A minibinder against a Pseudomonas PAAR motif family protein

This site on a Pseudomonas PAAR motif family protein posed a mixed chemical problem. Its strands offered backbone groups for hydrogen bonding, while the surrounding surface combined nonpolar side chains with polar loops. A binder had to pair with the backbone and fit its own side chains around both. All structures and changes in binding described here were computed, and none was checked by experiment.

Target sequence: MTRNDQPAKPEAIYRLATQGSRTRKGGVIRQASAPLTIMLDDGQIVRVAQTGDDAEYPDGSRAHIISGAGTQGQLQEQAVALVGSALSNGDEIIDTPQNTALISKRQGVPMADDFLTSVG

Starting binder, 72 residues: MKVYVRIRKNYFLFIFEKDGTITIKKVKEPEDPDNVISPSELRRKLEKILGMKHPISFALKSGDNYYGLLDD

In silico complex, binder last:
């Protein structure tokens, strides 16, 4: 007999990207727009990012987030951005300052077709 | 408004700000035990205020465990 009444551990986790998230090519999400914030252990408050938010680079250029949770995770019709989200310049979000909120992939349950795919 | 949700042995504080923003904080214990609400009531508030779609995919981390935000 299995104990199927307990929550299964997730097959994968995808941490929400926020203000302060970093990208592989040295960008930083300076301003984020989702109506959700997370208070860090040190008391700082960071806002969750969503598709369309910009990464800013040291040379002054910008790129915008083009993939996220898709229909798997939306706030007010906008998909949240994740570690792993792509940017319009081919970059990728690789880190996030918060470790509280995430999207989980349940074992045996596929994510939506638009999960982490580029928007238009 | 501040409410807490208990998910197994963990508490999370949700602050519903006047501008419609919600702030989440992991806490060790609620400061006001009378303001602990059920996951079902939290789901209803989040759906109403944030328009949160597919809330079962959202999870909160505490220690080594991951809890679906609206799992019962």
């Amino acid at each position: 007999m299995t104990r199927n009444d307990q929550p299964a551990k997730p097959e994968a986790i995808y941490r929400l990207a926020t203000q302060g998230s970093r990208t592989r090519k040295g960008g930083v999400i300076r301003q984020a727009s989702a109506p959700l914030t997370i208070m860090l252990d040190d008391g700082q408050i960071v806002r969750v990012a969503q598709t369309g938010d910009d990464a800013e680079y040291p040379d002054g250029s910008r790129a915008h987030i083009i993939s996220g949770a898709g229909t798997q995770g939306q706030l007010q019709e906008q998909a949240v951005a994740l570690v792993g989200s792509a940017l319009s310049n081919g970059d990728e979000i690789i880190d996030t300052p918060q470790n509280t909120a995430l999207i989980s992939k349940r074992q045996g349950v596929p994510m939506a077709d638009d999960f982490l795919t580029s928007v238009g | 408004m501040k409410v807490y949700v208990r998910i197994r042995k963990n508490y999370f504080l949700f602050i519903f700000e006047k501008d419609g923003t919600i702030t989440i904080k992991k806490v060790k214990e609620p400061e006001d035990p009378d303001n602990v609400i059920s996951p079902s009531e939290l789901r209803r508030k989040l759906e109403k205020i944030l328009g949160m779609k597919h809330p079962i995919s959202f999870a909160l981390k505490s220690g080594d465990n991951y809890y679906g935000l609206l799992d019962d």

In the starting model, binder Ile22 and Ile24, on strand 3, paired with the backbone of target Pro35, Thr37 and Met39. Binder Ser57, Ala59 and Lys61, in and just before strand 4, paired with target Ser104, Leu102 and Thr100. Between these segments, the binder's helix and the following loop met the target loop around Leu75. Each round made substitutions in the parent sequence, meaning the best design up to that point.

Round 1. With I49D/S57T in place, predicted binding was about the same as for the parent sequence, which was retained. In the binder's loop, Thr57 gave up serine's hydrogen bond to target Gln72 but added bonds to Ser104 and packed against Ser104 and Arg106, possibly an even trade. Helix position 49 only grazed target Gln76 with either side chain.

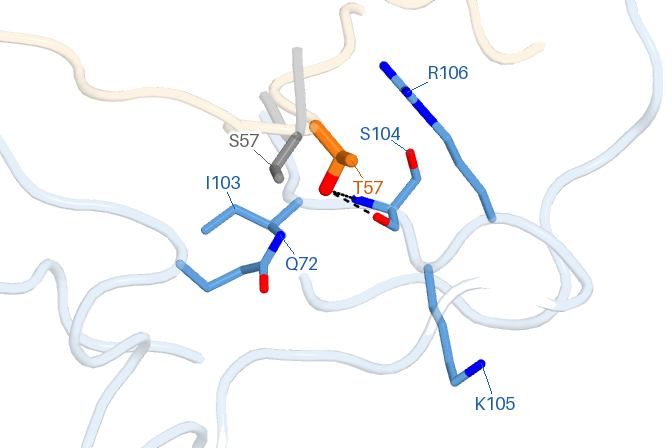
Binder S57T near target Gln72, Ser104 and Arg106, with the old side chain gray, the new one orange and target residues blue. Each close-up shows one of several predicted models, with close polar atoms joined by dashes; the text follows the consensus of the predictions, so the two can differ.

Round 2. For this binder, H54F was predicted to help binding, and it entered the parent sequence. Loop residue His54 had made no lasting contact, whereas Phe54 lay against target Gly73, Gln74, Leu75, Val80 and Ile103. A nonpolar ring probably suited the aliphatic side chains of this patch better than the polar imidazole did.

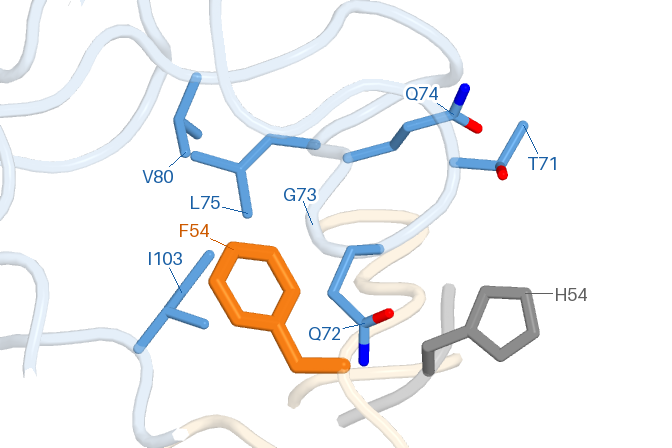
Binder H54F with target Gly73, Gln74, Leu75, Val80 and Ile103.

Round 3. There was reason to expect weaker binding from F54Y/L60M, and the pair was dropped. Binder Tyr54 left the patch that phenylalanine had occupied and merely brushed target Thr71 and Gln72, while binder Ile56 took over part of the vacated surface. Burying a hydroxyl may have been costly, but Met60 on binder strand 4 also lost leucine's packing against target Thr100 and Ala101.

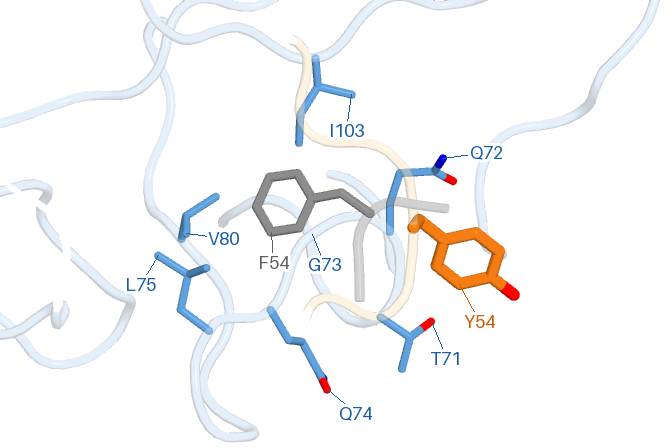
Binder F54Y with target Thr71, Gln72, Leu75, Val80 and Ile103.

Round 4. For modelled binding, T21I/Y67H was harmful, so the parent sequence stood. Binder Ile21 touched target Pro35 and Arg47 but lacked the hydroxyl for threonine's hydrogen bond to Arg47. On binder strand 5, His67 lost tyrosine's contact with target Pro7. Either loss could have mattered.

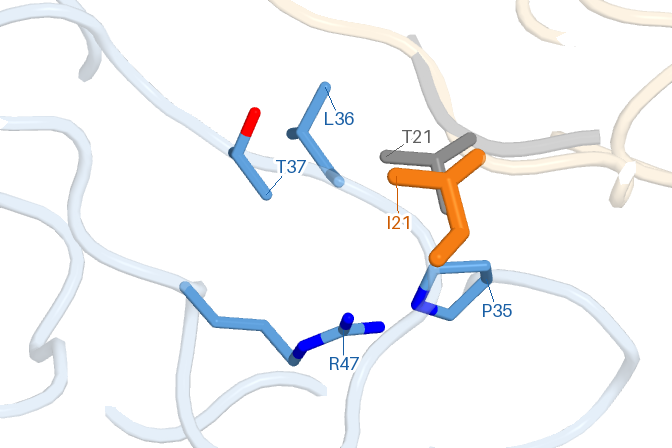
Binder T21I with target Pro35, Leu36, Thr37 and Arg47.

Round 5. My read on I22T/K61I was probably no real difference in predicted affinity, and neither substitution was kept. Binder Thr22, branched at its beta carbon like isoleucine, preserved the strand pairing and the contact with target Leu36. Binder Ile61 kept its backbone bond and packed along target Asn99, Thr100 and Leu102, with no evident net benefit.

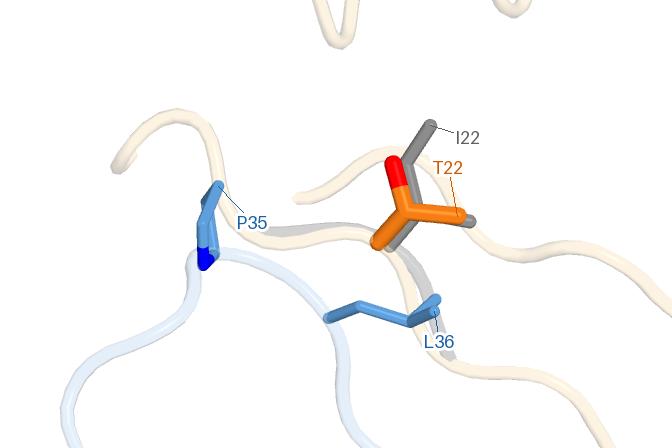
Binder I22T beside target Pro35 and Leu36.

Round 6. With T21I/I56Y in place, computed binding was weaker than for the parent sequence, and the pair was discarded. Binder Ile21 again forfeited the hydrogen bond to target Arg47. In the binder's loop, the bulkier Tyr56 scarcely reached target Arg106, against which isoleucine had rested.

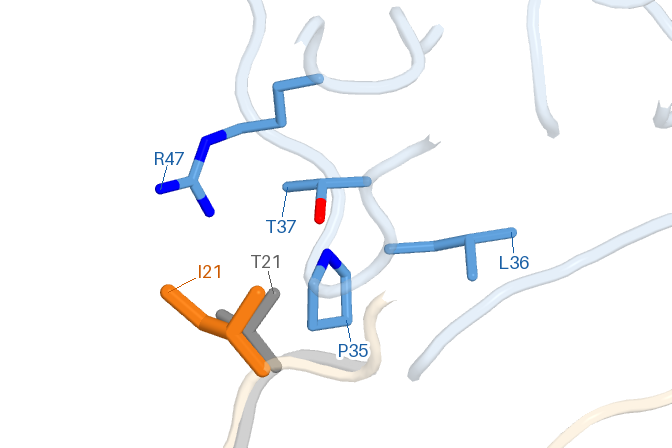
Binder T21I near target Pro35, Thr37 and Arg47.

Round 7. For this binder, I22M/I49Y was predicted to hinder binding and was not adopted. Binder Met22 kept isoleucine's contacts, Tyr49 lost a marginal contact with target Gln76, and binder Thr21 lost its bond to target Arg47. Unbranched methionine may have supported the strand less well, though its effect was not isolated.

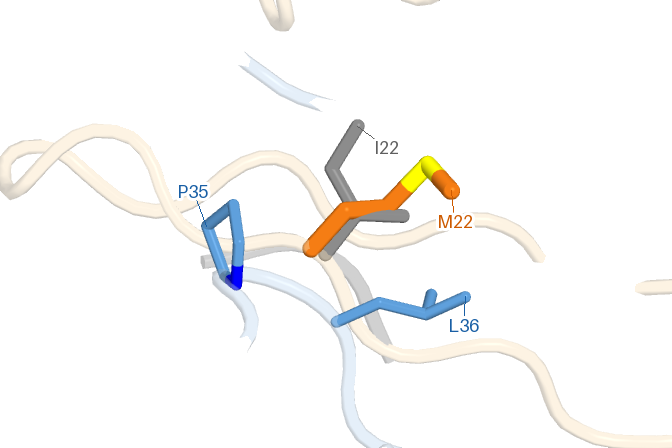
Binder I22M beside target Pro35 and Leu36.

Round 8. For predicted binding, I24V/M52K was harmful, leaving the parent sequence unchanged. The shorter binder Val24 held its backbone bonds but no longer reached target Leu36 or Ile38. Binder loop residue Lys52 stayed against target Leu75 and bonded to the Gln76 backbone, while binder Leu50 lost its contacts with target Gln76 and Pro35. Reduced nonpolar packing was a plausible cause.

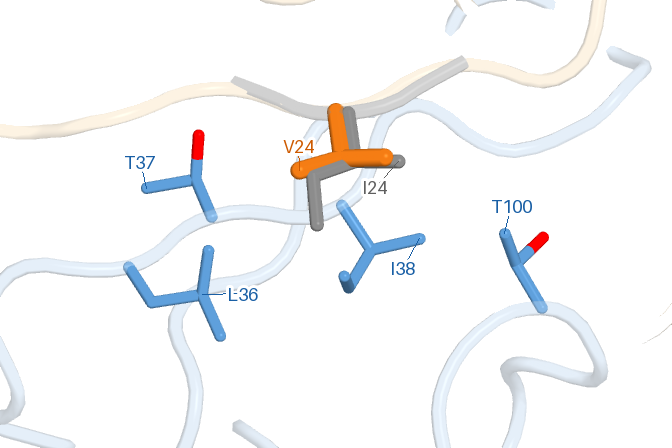
Binder I24V with target Leu36, Thr37, Ile38 and Thr100.

Round 9. A59V was expected to make binding neither stronger nor weaker, and it was not carried forward. Binder Val59 kept alanine's pairing and packing with target Leu102 and also touched Ser104. Its neighbour Leu60 lost contact with target Ala101, perhaps offsetting the addition.

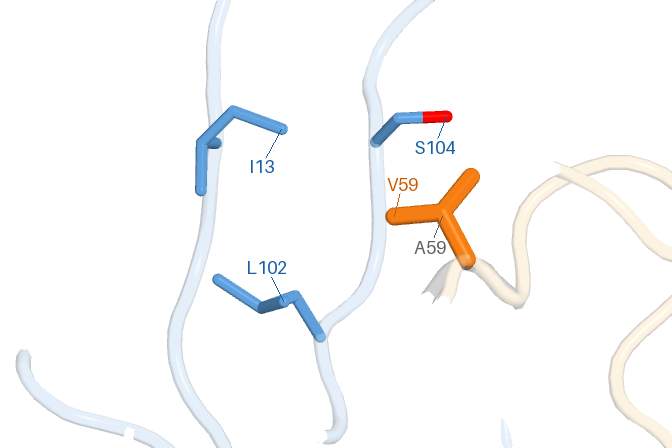
Binder A59V with target Ile13, Leu102 and Ser104.

Round 10. I read I24L/L50I as a probable gain in predicted affinity, and both substitutions joined the parent sequence. Binder Leu24 kept the strand pairing but shifted its packing from target Leu36 and Ile38 to Thr100. On the helix, Ile50 retained leucine's contacts, and adjacent Gly51 gained a backbone bond to target Gln76. Both swaps exchanged isomers, suggesting an improved fit of shape, but neither could be credited alone.

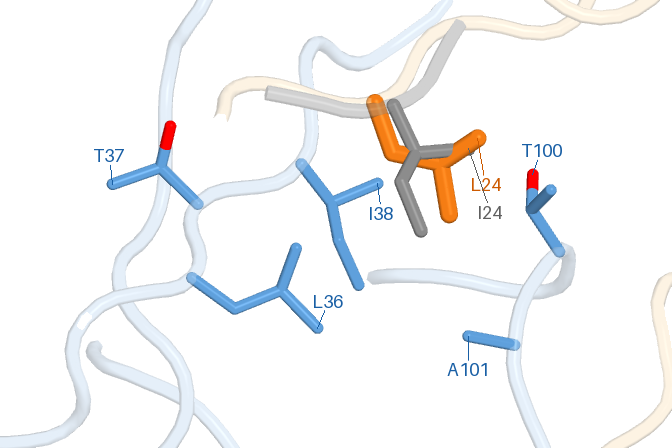
Binder I24L with target Leu36, Ile38 and Thr100.

Round 11. With I22L/D71E in place, modelled binding was weaker than for the parent sequence, which was kept. Binder Leu22 made the same contacts as isoleucine, and loop residue Glu71 preserved the salt bridge to target Arg106. Apart from binder Ile50 leaving target Pro35, the contacts offered little explanation.

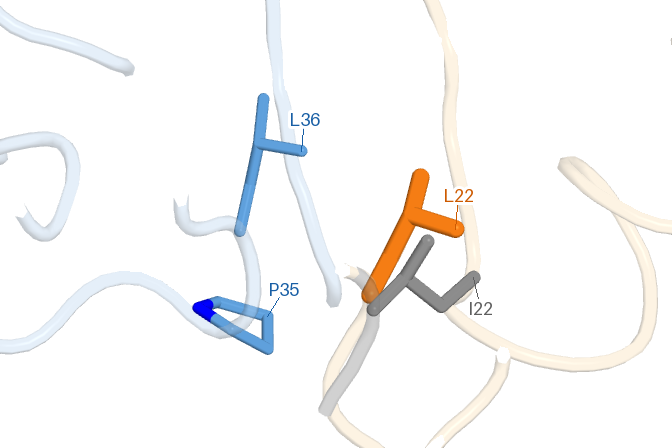
Binder I22L beside target Pro35 and Leu36.

Round 12. For this binder, L24N/Y66F was predicted to hinder binding severely and was rejected. Binder Asn24 kept its backbone bonds but lost the packing against target Thr100, and binder Phe54 lost target Leu75 and Ile103. On strand 5, Phe66 still met target Pro10, Ile13 and Leu102. A polar amide in nonpolar surroundings seemed the likelier cause, although removing tyrosine's hydroxyl could have contributed.

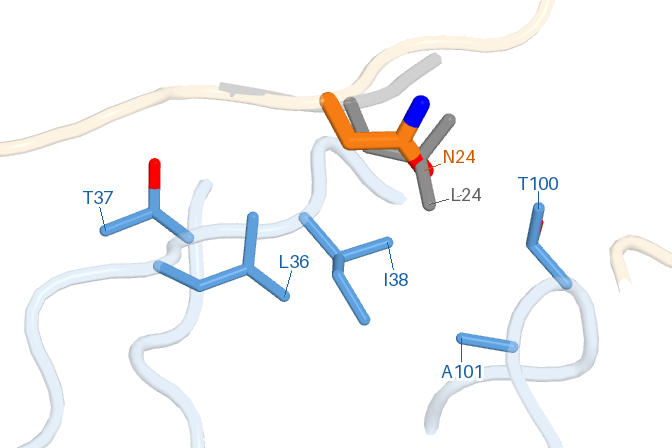
Binder L24N with target Leu36, Ile38, Thr100 and Ala101.

Round 13. There was reason to expect that K9Q/Y67H weakened binding, so it was set aside. Binder loop position 9 had no persistent contact before or after. His67 again lost tyrosine's packing against target Pro7, suggesting that the larger ring was useful, though Y67H was never tried alone.

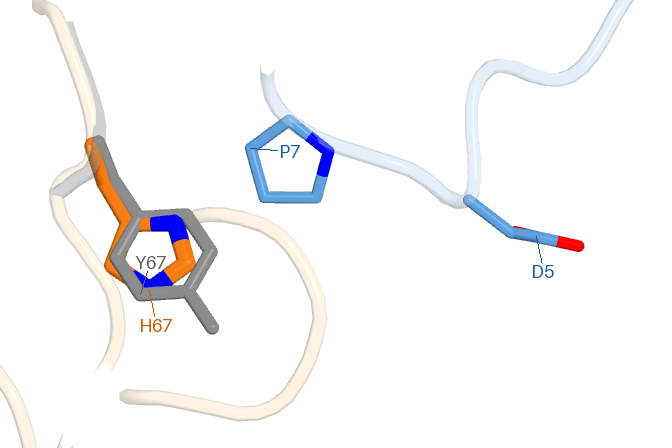
Binder Y67H with target Asp5 and Pro7.

Round 14. For computed binding, I22L alone was very harmful, and isoleucine stayed. Binder Leu22 retained the strand pairing and contact with target Leu36, even adding a hydrogen bond to Thr37, but binder Ile50 came away from target Pro35 and Leu75. Moving the side chain's branch point may have disturbed nearby packing. The contacts did not settle why the penalty was larger than in round 11.

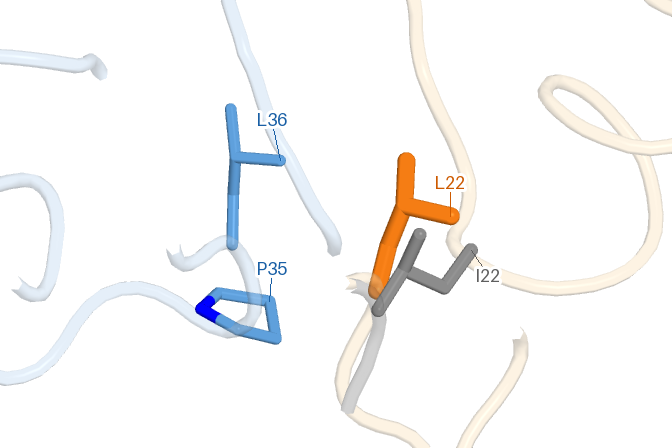
Binder I22L next to target Pro35 and Leu36.

Round 15. My read on K61G/D71E was a probable gain in predicted affinity, and the pair entered the parent sequence. Binder Gly61 kept the backbone bond to target Thr100 while shedding lysine's packing against Asn99 and Thr100. Binder Glu71 lost the salt bridge to target Arg106, which binder Leu69 now touched, and binder Pro55 gained a backbone hydrogen bond to target Gln72. The interface may have resettled, since the direct losses did not explain a gain.

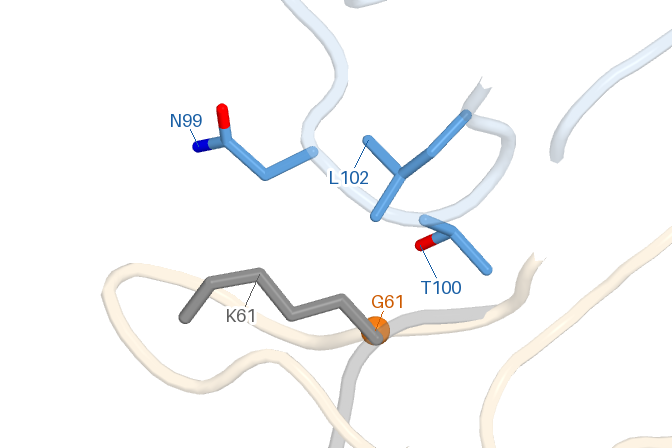
Binder K61G with target Asn99, Thr100 and Leu102.

Round 16. With P55S in place, predicted binding was far weaker than for the parent sequence, so proline remained. Binder Pro55 had bonded to and packed against target Gln72, whereas Ser55 only skimmed Thr71, Gln72 and Gln74. Binder Phe54 also lost target Val80, and binder Ile50 lost target Leu75. Proline's rigid ring may have held this loop in shape.

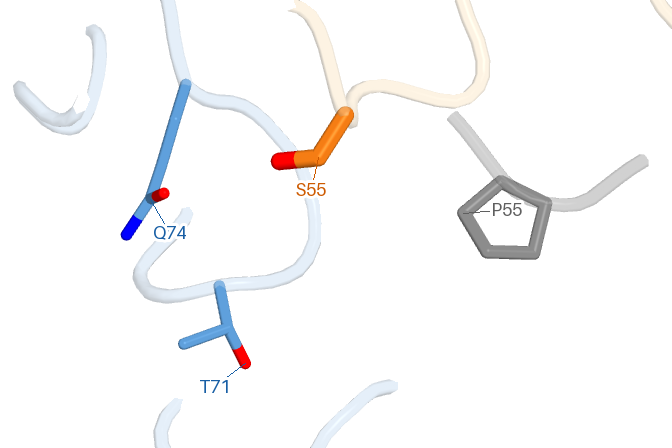
Binder P55S near target Thr71 and Gln74, with the old binder laid onto the new pose.

The best design came from round 15 and carried I24L/L50I/H54F/K61G/D71E. It was predicted to bind far better than the start, and its interface was modelled with confidence.

Final binder: MKVYVRIRKNYFLFIFEKDGTITLKKVKEPEDPDNVISPSELRRKLEKIIGMKFPISFALGSGDNYYGLLED

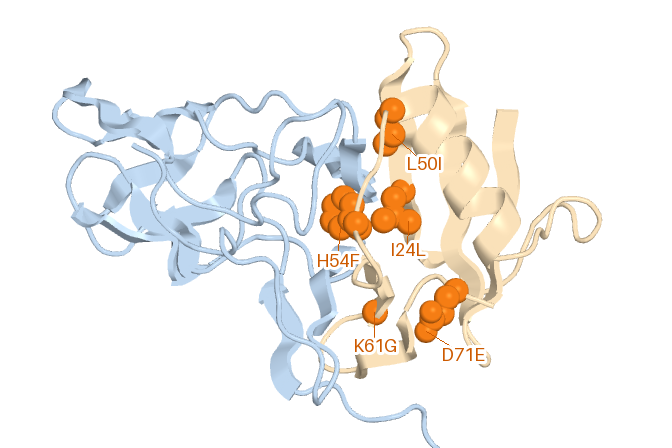
The whole final complex, with the target pale blue, the binder pale orange and side chains that differ from the start as orange spheres.

The predictions favored a binder that paired with two stretches of target backbone, through positions 22 and 24 on one side and 57, 59 and 61 on the other, and covered the patch around target Leu75, Val80 and Ile103. The clearest preferences in the binder, each isolated by a single substitution, were a nonpolar phenylalanine ring at 54, a rigid proline at 55, and isoleucine over leucine at 22. Beta branching seemed important at 22, since threonine appeared in a neutral pair and methionine in an unfavorable one.

Paired substitutions gave less certain guidance. They favored leucine at binder position 24 together with isoleucine at 50, and glycine at 61 together with glutamate at 71, so neither a side chain at 61 nor the salt bridge from 71 appeared essential. They argued against shorter or polar side chains at 24, tyrosine at 54 or 56, isoleucine at 21 and histidine at 67. Intact strand pairing was not enough, as several designs kept it and still lost predicted affinity when the surrounding packing changed.